Interviewer: The target is an archaeal transcriptional regulator, with the sequence: MNRTNQSTIIKEAINSYLDKGVTDKQDIYTKVVDELGVPRPTVRRVARDLRTELLQKIQILQSDMPKATVATTEEDE

The starting minibinder is: SLIEEIVKGLKKFFSEEEAEAIGMILWVSLARAGGEEKVKSFLSKLRKLVKESYAGKMEALQEILKAAGLPVPKTPEEAHEIFKDLLKDLL

The predicted pose of the binder on its target:
Amino acid sequence: MNRTNQSTIIKEAINSYLDKGVTDKQDIYTKVVDELGVPRPTVRRVARDLRTELLQKIQILQSDMPKATVATTEEDE
Amino acid sequence: SLIEEIVKGLKKFFSEEEAEAIGMILWVSLARAGGEEKVKSFLSKLRKLVKESYAGKMEALQEILKAAGLPVPKTPEEAHEIFKDLLKDLL
């Protein structure tokens, strides 16, 4: 079962191209397909999973933080 | 790189995971909207923001999104909707 391993490799490639400044998603998909030899629909599916993961990282951490803004403003005293 | 500089600034206000996620979303969104020039303009504003003290993550996020020229959320739920919409456009 190599689905998880393949997904990790594809996510790393997508992140690598984003880090290099490739911002057009179709260009990213093409570059990943060319580099890894994987089907384009597989890259698109993994990109969707990466999008969900990024959103979850933000949502989970923000949901766990109470509104310190109000408390800290009052603490400015 | 510019994305690395953005993430370094965001780490002032967010955990490493949050800063990496938010930074990537902002980098790609700004680069698509106005290229390197828009990213550099945002980074200049971000560098000013990191010198300030804010009450918490939500107030820092509000100023960061304002500096990026994006909608300013009033609640964490609104912030997640904004990032969700940005991500659908980018990835």

All structures and binding effects here are predictions, not measurements, and may be mistaken.

What happens with Leu87→Gln in the binder?

Designer: It is strongly disfavored by the calculation. In the parent sequence, Leu87 on helix 5 rests against the target's Arg51, Leu54 and Leu55, whereas the mutant cannot be placed reliably on the target. A polar amide is probably a poor partner for that largely greasy patch.

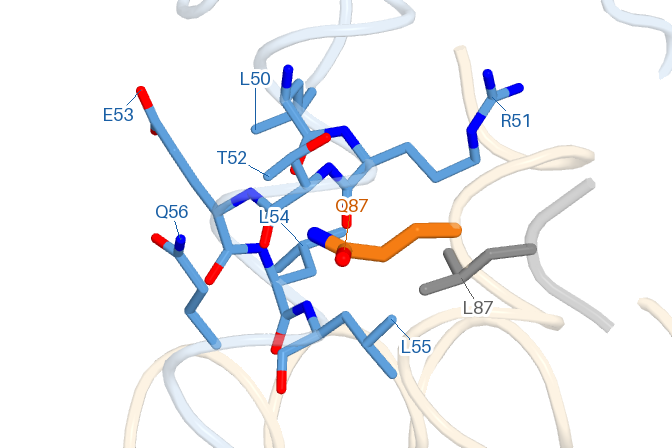
Leu87→Gln overlaid on the parent pose, with the old side chain gray, the new one orange and target residues, including Arg51, Leu54 and Leu55, blue. These views use one predicted model apiece and draw its polar contacts as dashes; the discussion ignores those that don't recur across predictions.

Interviewer: What about His80→Gln, on the same helix?

Designer: Predicted binding is essentially unchanged. Histidine lies against the target's Gln59 and Gln62, while glutamine meets Leu61 instead. Binder Ile3 and Trp27 also lose touch with target Asp19 and Gly21, respectively, at no evident net cost. His80 stays.

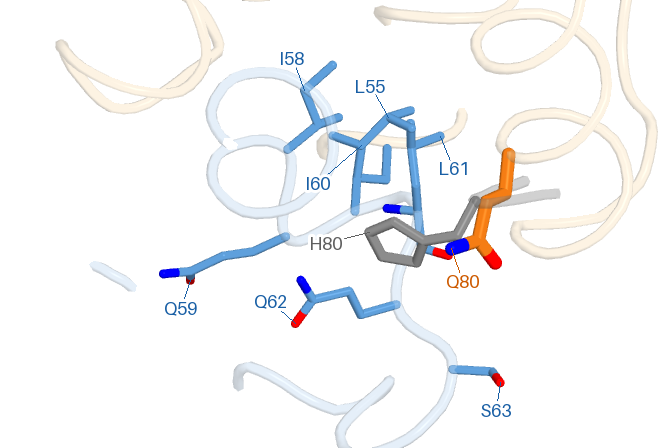
His80→Gln beside target Gln59, Leu61 and Gln62.

Interviewer: And Lys84→Arg?

Designer: The calculation has no real preference, so lysine remains. Either side chain reaches from helix 5 to target Leu55, although the mutant loses the contact between binder Ile3 and target Asp19. Both are long and positively charged, which may make them interchangeable here.

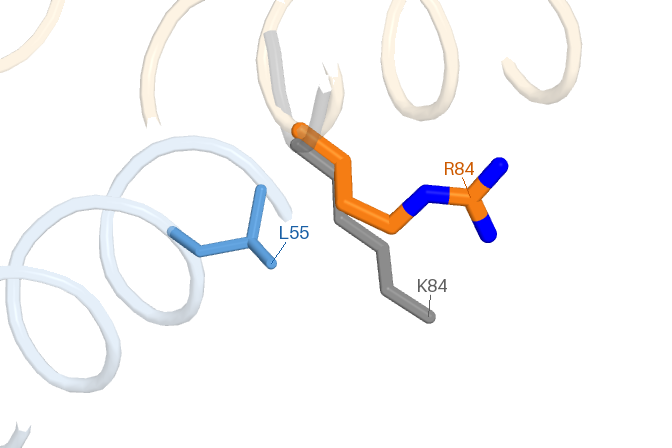
Lys84→Arg next to target Leu55.

Interviewer: How does Lys84→Leu compare with the parent sequence?

Designer: That mutant is expected to be a much weaker binder. Lysine's contact with target Leu55 gives way to an uncertain binding arrangement. Since arginine is tolerated, the position may need a long stem that touches the leucine while a charged tip faces water.

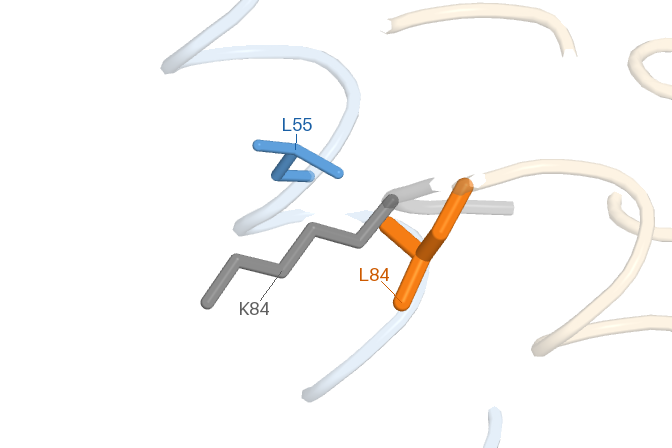
Lys84→Leu with target Leu55.

Interviewer: What does Glu18→Gln do on the binder's helix 2?

Designer: It leaves predicted binding about level and is not kept. Glutamate sits against target Leu61, while its neutral counterpart only brushes Lys57, Ile58 and Ile60. Contacts elsewhere with target Asp19, Gly21 and Ala47 drop away too. The charge seems dispensable in this background.

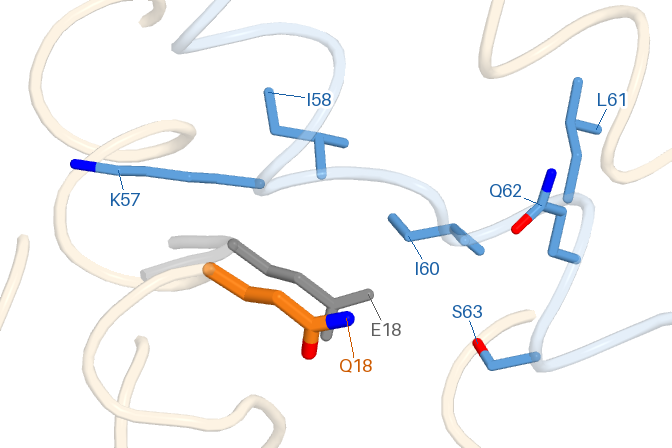
Glu18→Gln among target Lys57, Ile58, Ile60 and Leu61.

Interviewer: What about Leu90→Glu?

Designer: It is predicted to impair binding. Leu90, at the end of helix 5, only grazes target Lys25, yet the mutant has no dependable docking position. That faint contact hardly explains the result. Perhaps the site needs hydrophobic character more than a charge complementary to the lysine.

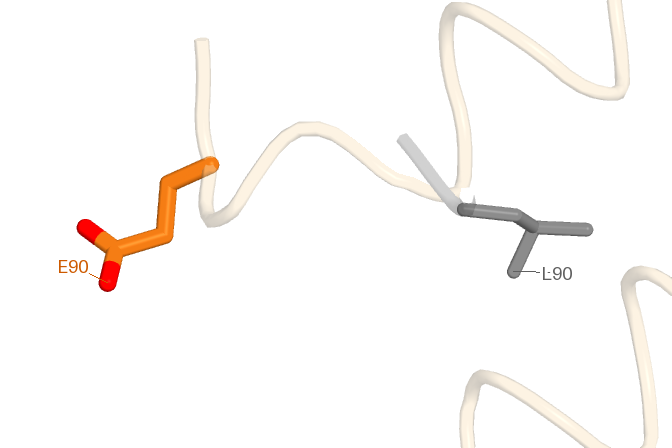
Leu90→Glu overlaid on the parent pose, with no target residue near enough to draw.

Interviewer: Suppose His80→Asn and Leu87→Lys come together?

Designer: The pair is disfavored by the calculation, so the starting sequence remains the parent. His80 normally meets target Gln59 and Gln62, and Leu87 meets Arg51, Leu54 and Leu55, but the mutant's placement is unresolved. A positive charge beside an arginine and two leucines is a plausible problem, though neither substitution is examined alone.

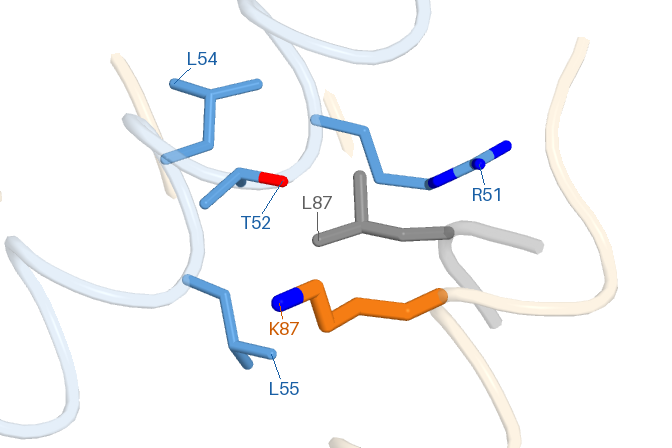
Leu87→Lys overlaid on the parent pose, near target Arg51, Leu54 and Leu55.

Interviewer: How does Ile3→Lys fare, on helix 1?

Designer: This mutant is predicted to bind more tightly. Isoleucine merely leans on target Asp19, whereas lysine forms a salt bridge with it, a likely reason for the gain. The binder also shifts, and its Glu18 gains a contact with target Ile58 and hydrogen bonds to the backbone of Gln59 and Ile60. Lys3 joins the parent sequence.

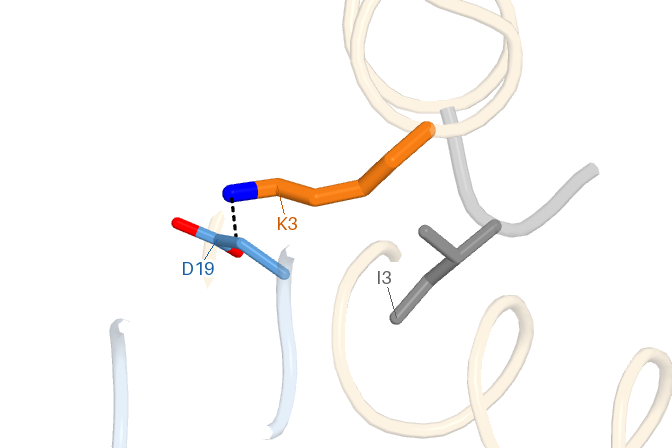
Ile3→Lys beside target Asp19.

Interviewer: And Thr75→Ser?

Designer: It is neutral in the calculation. Neither residue at this binder loop position makes a lasting contact with the target, so removing a methyl group probably matters little. Binder Trp27 gains a hydrogen bond to the backbone of target Asp19, without evident benefit. Thr75 is retained.

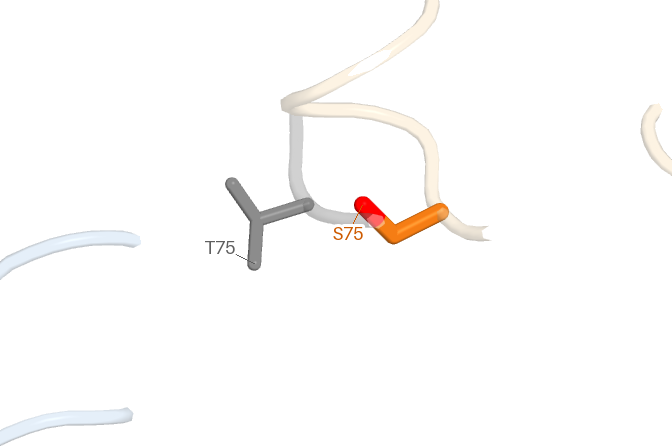
Thr75→Ser, with no target residue within drawing range.

Interviewer: What is the effect of Arg32→Pro?

Designer: The mutant is predicted to bind more weakly. Arg32 on helix 2 rests on target Thr23, which proline scarcely reaches. Binder Val28 also loses Thr23, although binder Met24 gains a contact with target Leu54. Proline is short and lacks the backbone hydrogen that helices use for bonding, so it may both withdraw a contact and distort the helix.

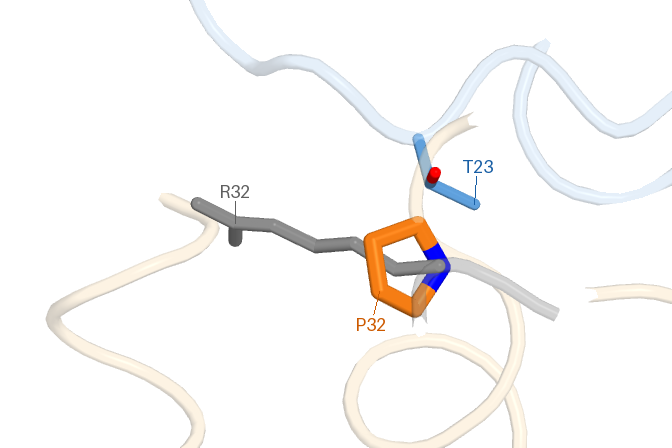
Arg32→Pro near target Thr23.

Interviewer: What about Leu90→Ile?

Designer: That substitution is favored by the calculation and is carried forward with Lys3. In the current parent sequence, leucine lightly touches target Thr23, Lys25 and Ile28. Isoleucine does likewise and also skims target Leu18, while binder Trp27 gains a hydrogen bond to the backbone of target Asp19. A differently branched hydrophobic side chain may fit better, but such light contacts leave the cause unclear.

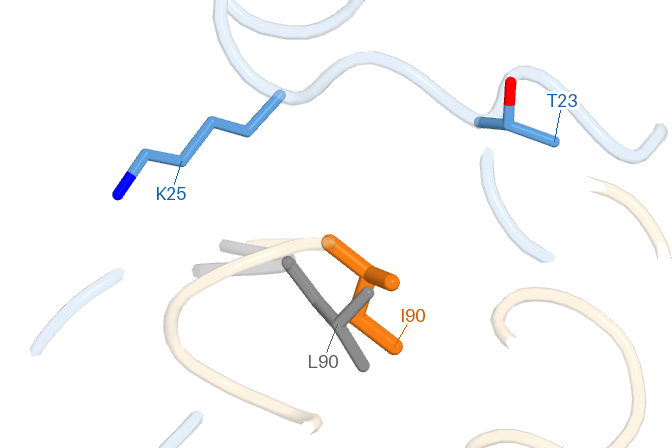
Leu90→Ile with target Thr23 and Lys25.

Interviewer: And Met24→Phe, on helix 2?

Designer: The result is expected to be a weaker binder. Methionine contacts target Leu18 and Asp19, while phenylalanine contacts Leu18 and Leu54. Meanwhile binder Trp27 loses its hydrogen bonds to the target backbone at Leu18 and Asp19, along with its contact with Gly21. The rigid ring may dislodge the tryptophan where flexible methionine accommodates it.

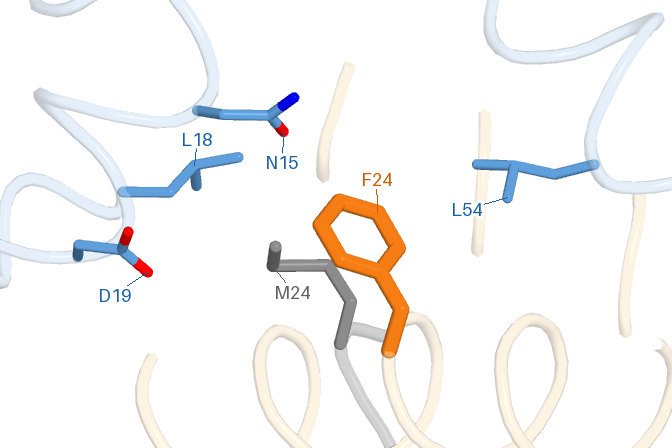
Met24→Phe among target Leu18, Asp19 and Leu54.

Interviewer: What happens with Trp27→Tyr and Arg32→Lys together?

Designer: They are predicted to impair binding, and the parent sequence stands. Tryptophan bonds to the backbone of target Leu18 and Asp19 and covers Gly21, but tyrosine makes only glancing contact with that stretch. Lysine preserves arginine's contact with target Thr23. This points toward the loss of tryptophan, though the two effects are not separated.

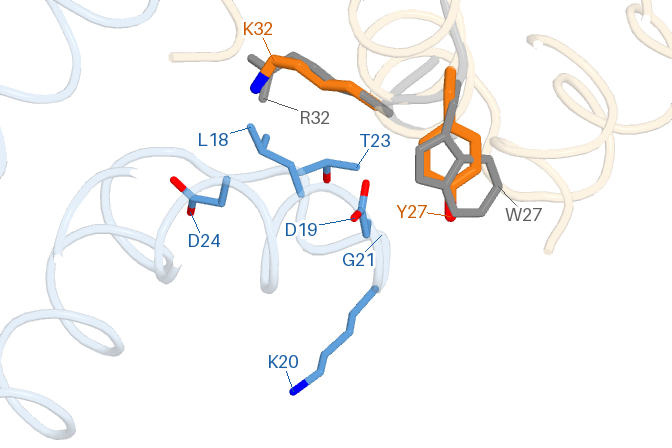
Trp27→Tyr and Arg32→Lys near target Leu18, Asp19, Gly21 and Thr23.

Interviewer: What about Ala31→Leu with Arg32→Lys?

Designer: This combination is predicted to improve binding, and both enter the parent sequence. Ala31 on helix 2 hardly reaches target Thr23, whereas leucine settles against Gly21 and Thr23. Lys32 again keeps the Thr23 contact. Leucine plausibly fills space against this target loop, but without the single mutants the credit belongs to the pair.

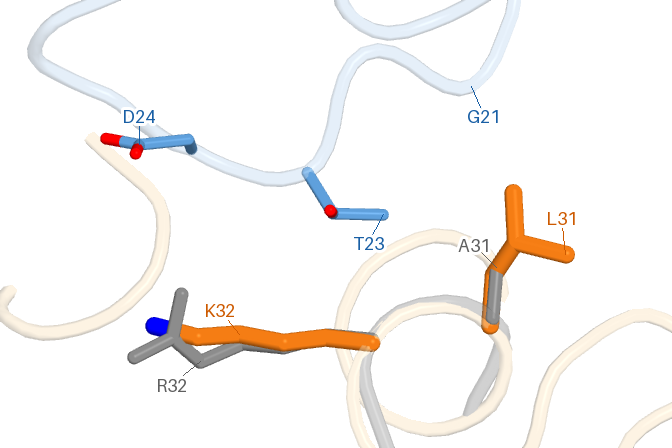
Ala31→Leu and Arg32→Lys beside target Gly21, Thr23 and Asp24.

Interviewer: What does the charge reversal Glu17→Lys do?

Designer: Binding is expected to stay much the same, so Glu17 remains. The glutamate on helix 2 lies against target Lys57, and lysine retains only a slight contact. Losing opposite charges might seem costly, but this pairing apparently contributes little.

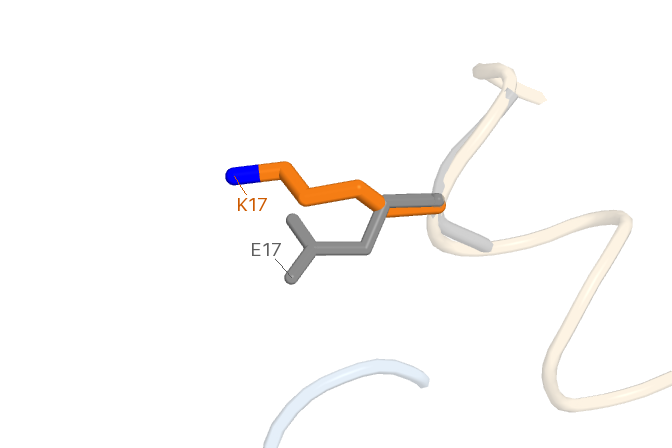
Glu17→Lys with the parent binder overlaid on the mutant's pose and no target residue close enough to draw.

Interviewer: And His80→Tyr?

Designer: The calculation rates it about equal to the parent sequence, and it is not adopted. Histidine now contacts target Leu55, and tyrosine extends that to Leu61 and Met65. As with glutamine, changing the contacts here makes little difference, so touching more of the target need not help.

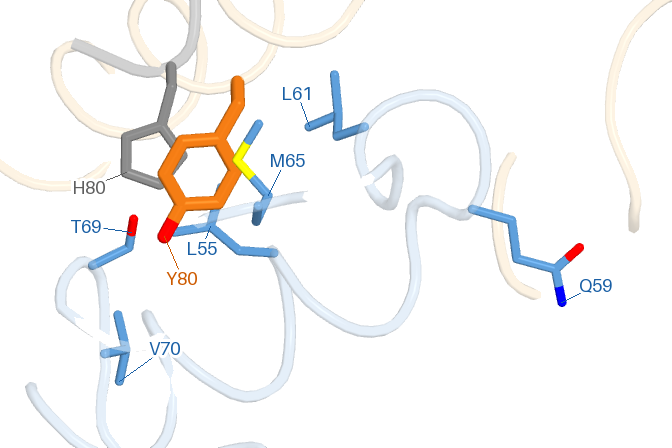
His80→Tyr with target Leu55, Leu61 and Met65.

Interviewer: Which design comes out best overall?

Designer: The one carrying Ile3→Lys, Ala31→Leu, Arg32→Lys and Leu90→Ile. It is predicted to bind far more tightly than the starting design, and its interface is modelled with confidence. Its sequence is: SLKEEIVKGLKKFFSEEEAEAIGMILWVSLLKAGGEEKVKSFLSKLRKLVKESYAGKMEALQEILKAAGLPVPKTPEEAHEIFKDLLKDIL

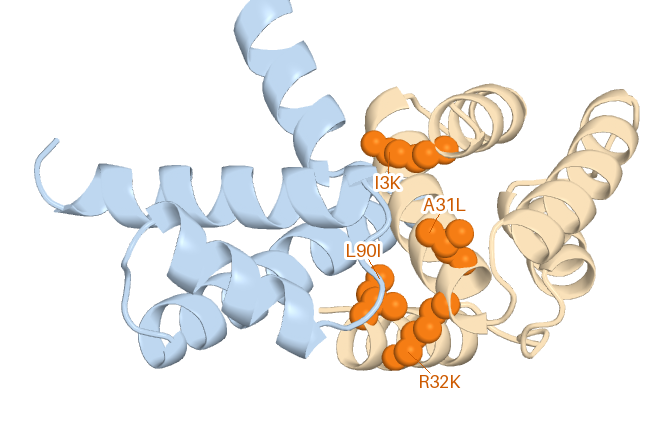
The whole final complex, with the target pale blue, the binder pale orange and side chains that differ from the start as orange spheres.

Interviewer: So what does this target want from a binder?

Designer: The predictions favor a hydrophobic center with specific polar contacts around it. On binder helix 5, Leu87 meets target Arg51, Leu54 and Leu55, supported by a long, positive side chain, lysine or arginine, at position 84. Binder Ala21, Ile22 and Phe83 gather around target Ile58. Binder Leu91 lies against target Ala47, Leu50 and Arg51, with a backbone hydrogen bond to Tyr29. Those four binder positions are not varied, so their importance is inferred from the structure.

Along the target stretch from Leu18 to Thr23, the calculation prefers a binder with lysine at 3 to pair with Asp19, flexible methionine at 24, and tryptophan at 27 to bond to the target backbone. It also favors leucine at 31 together with lysine at 32, and isoleucine at 90. Binder positions 17, 18, 75 and 80 tolerate the single substitutions examined.

The predictions argue against polar or charged residues at 87, leucine at 84, glutamate at 90, phenylalanine at 24 and proline at 32, and probably against giving up the tryptophan at 27.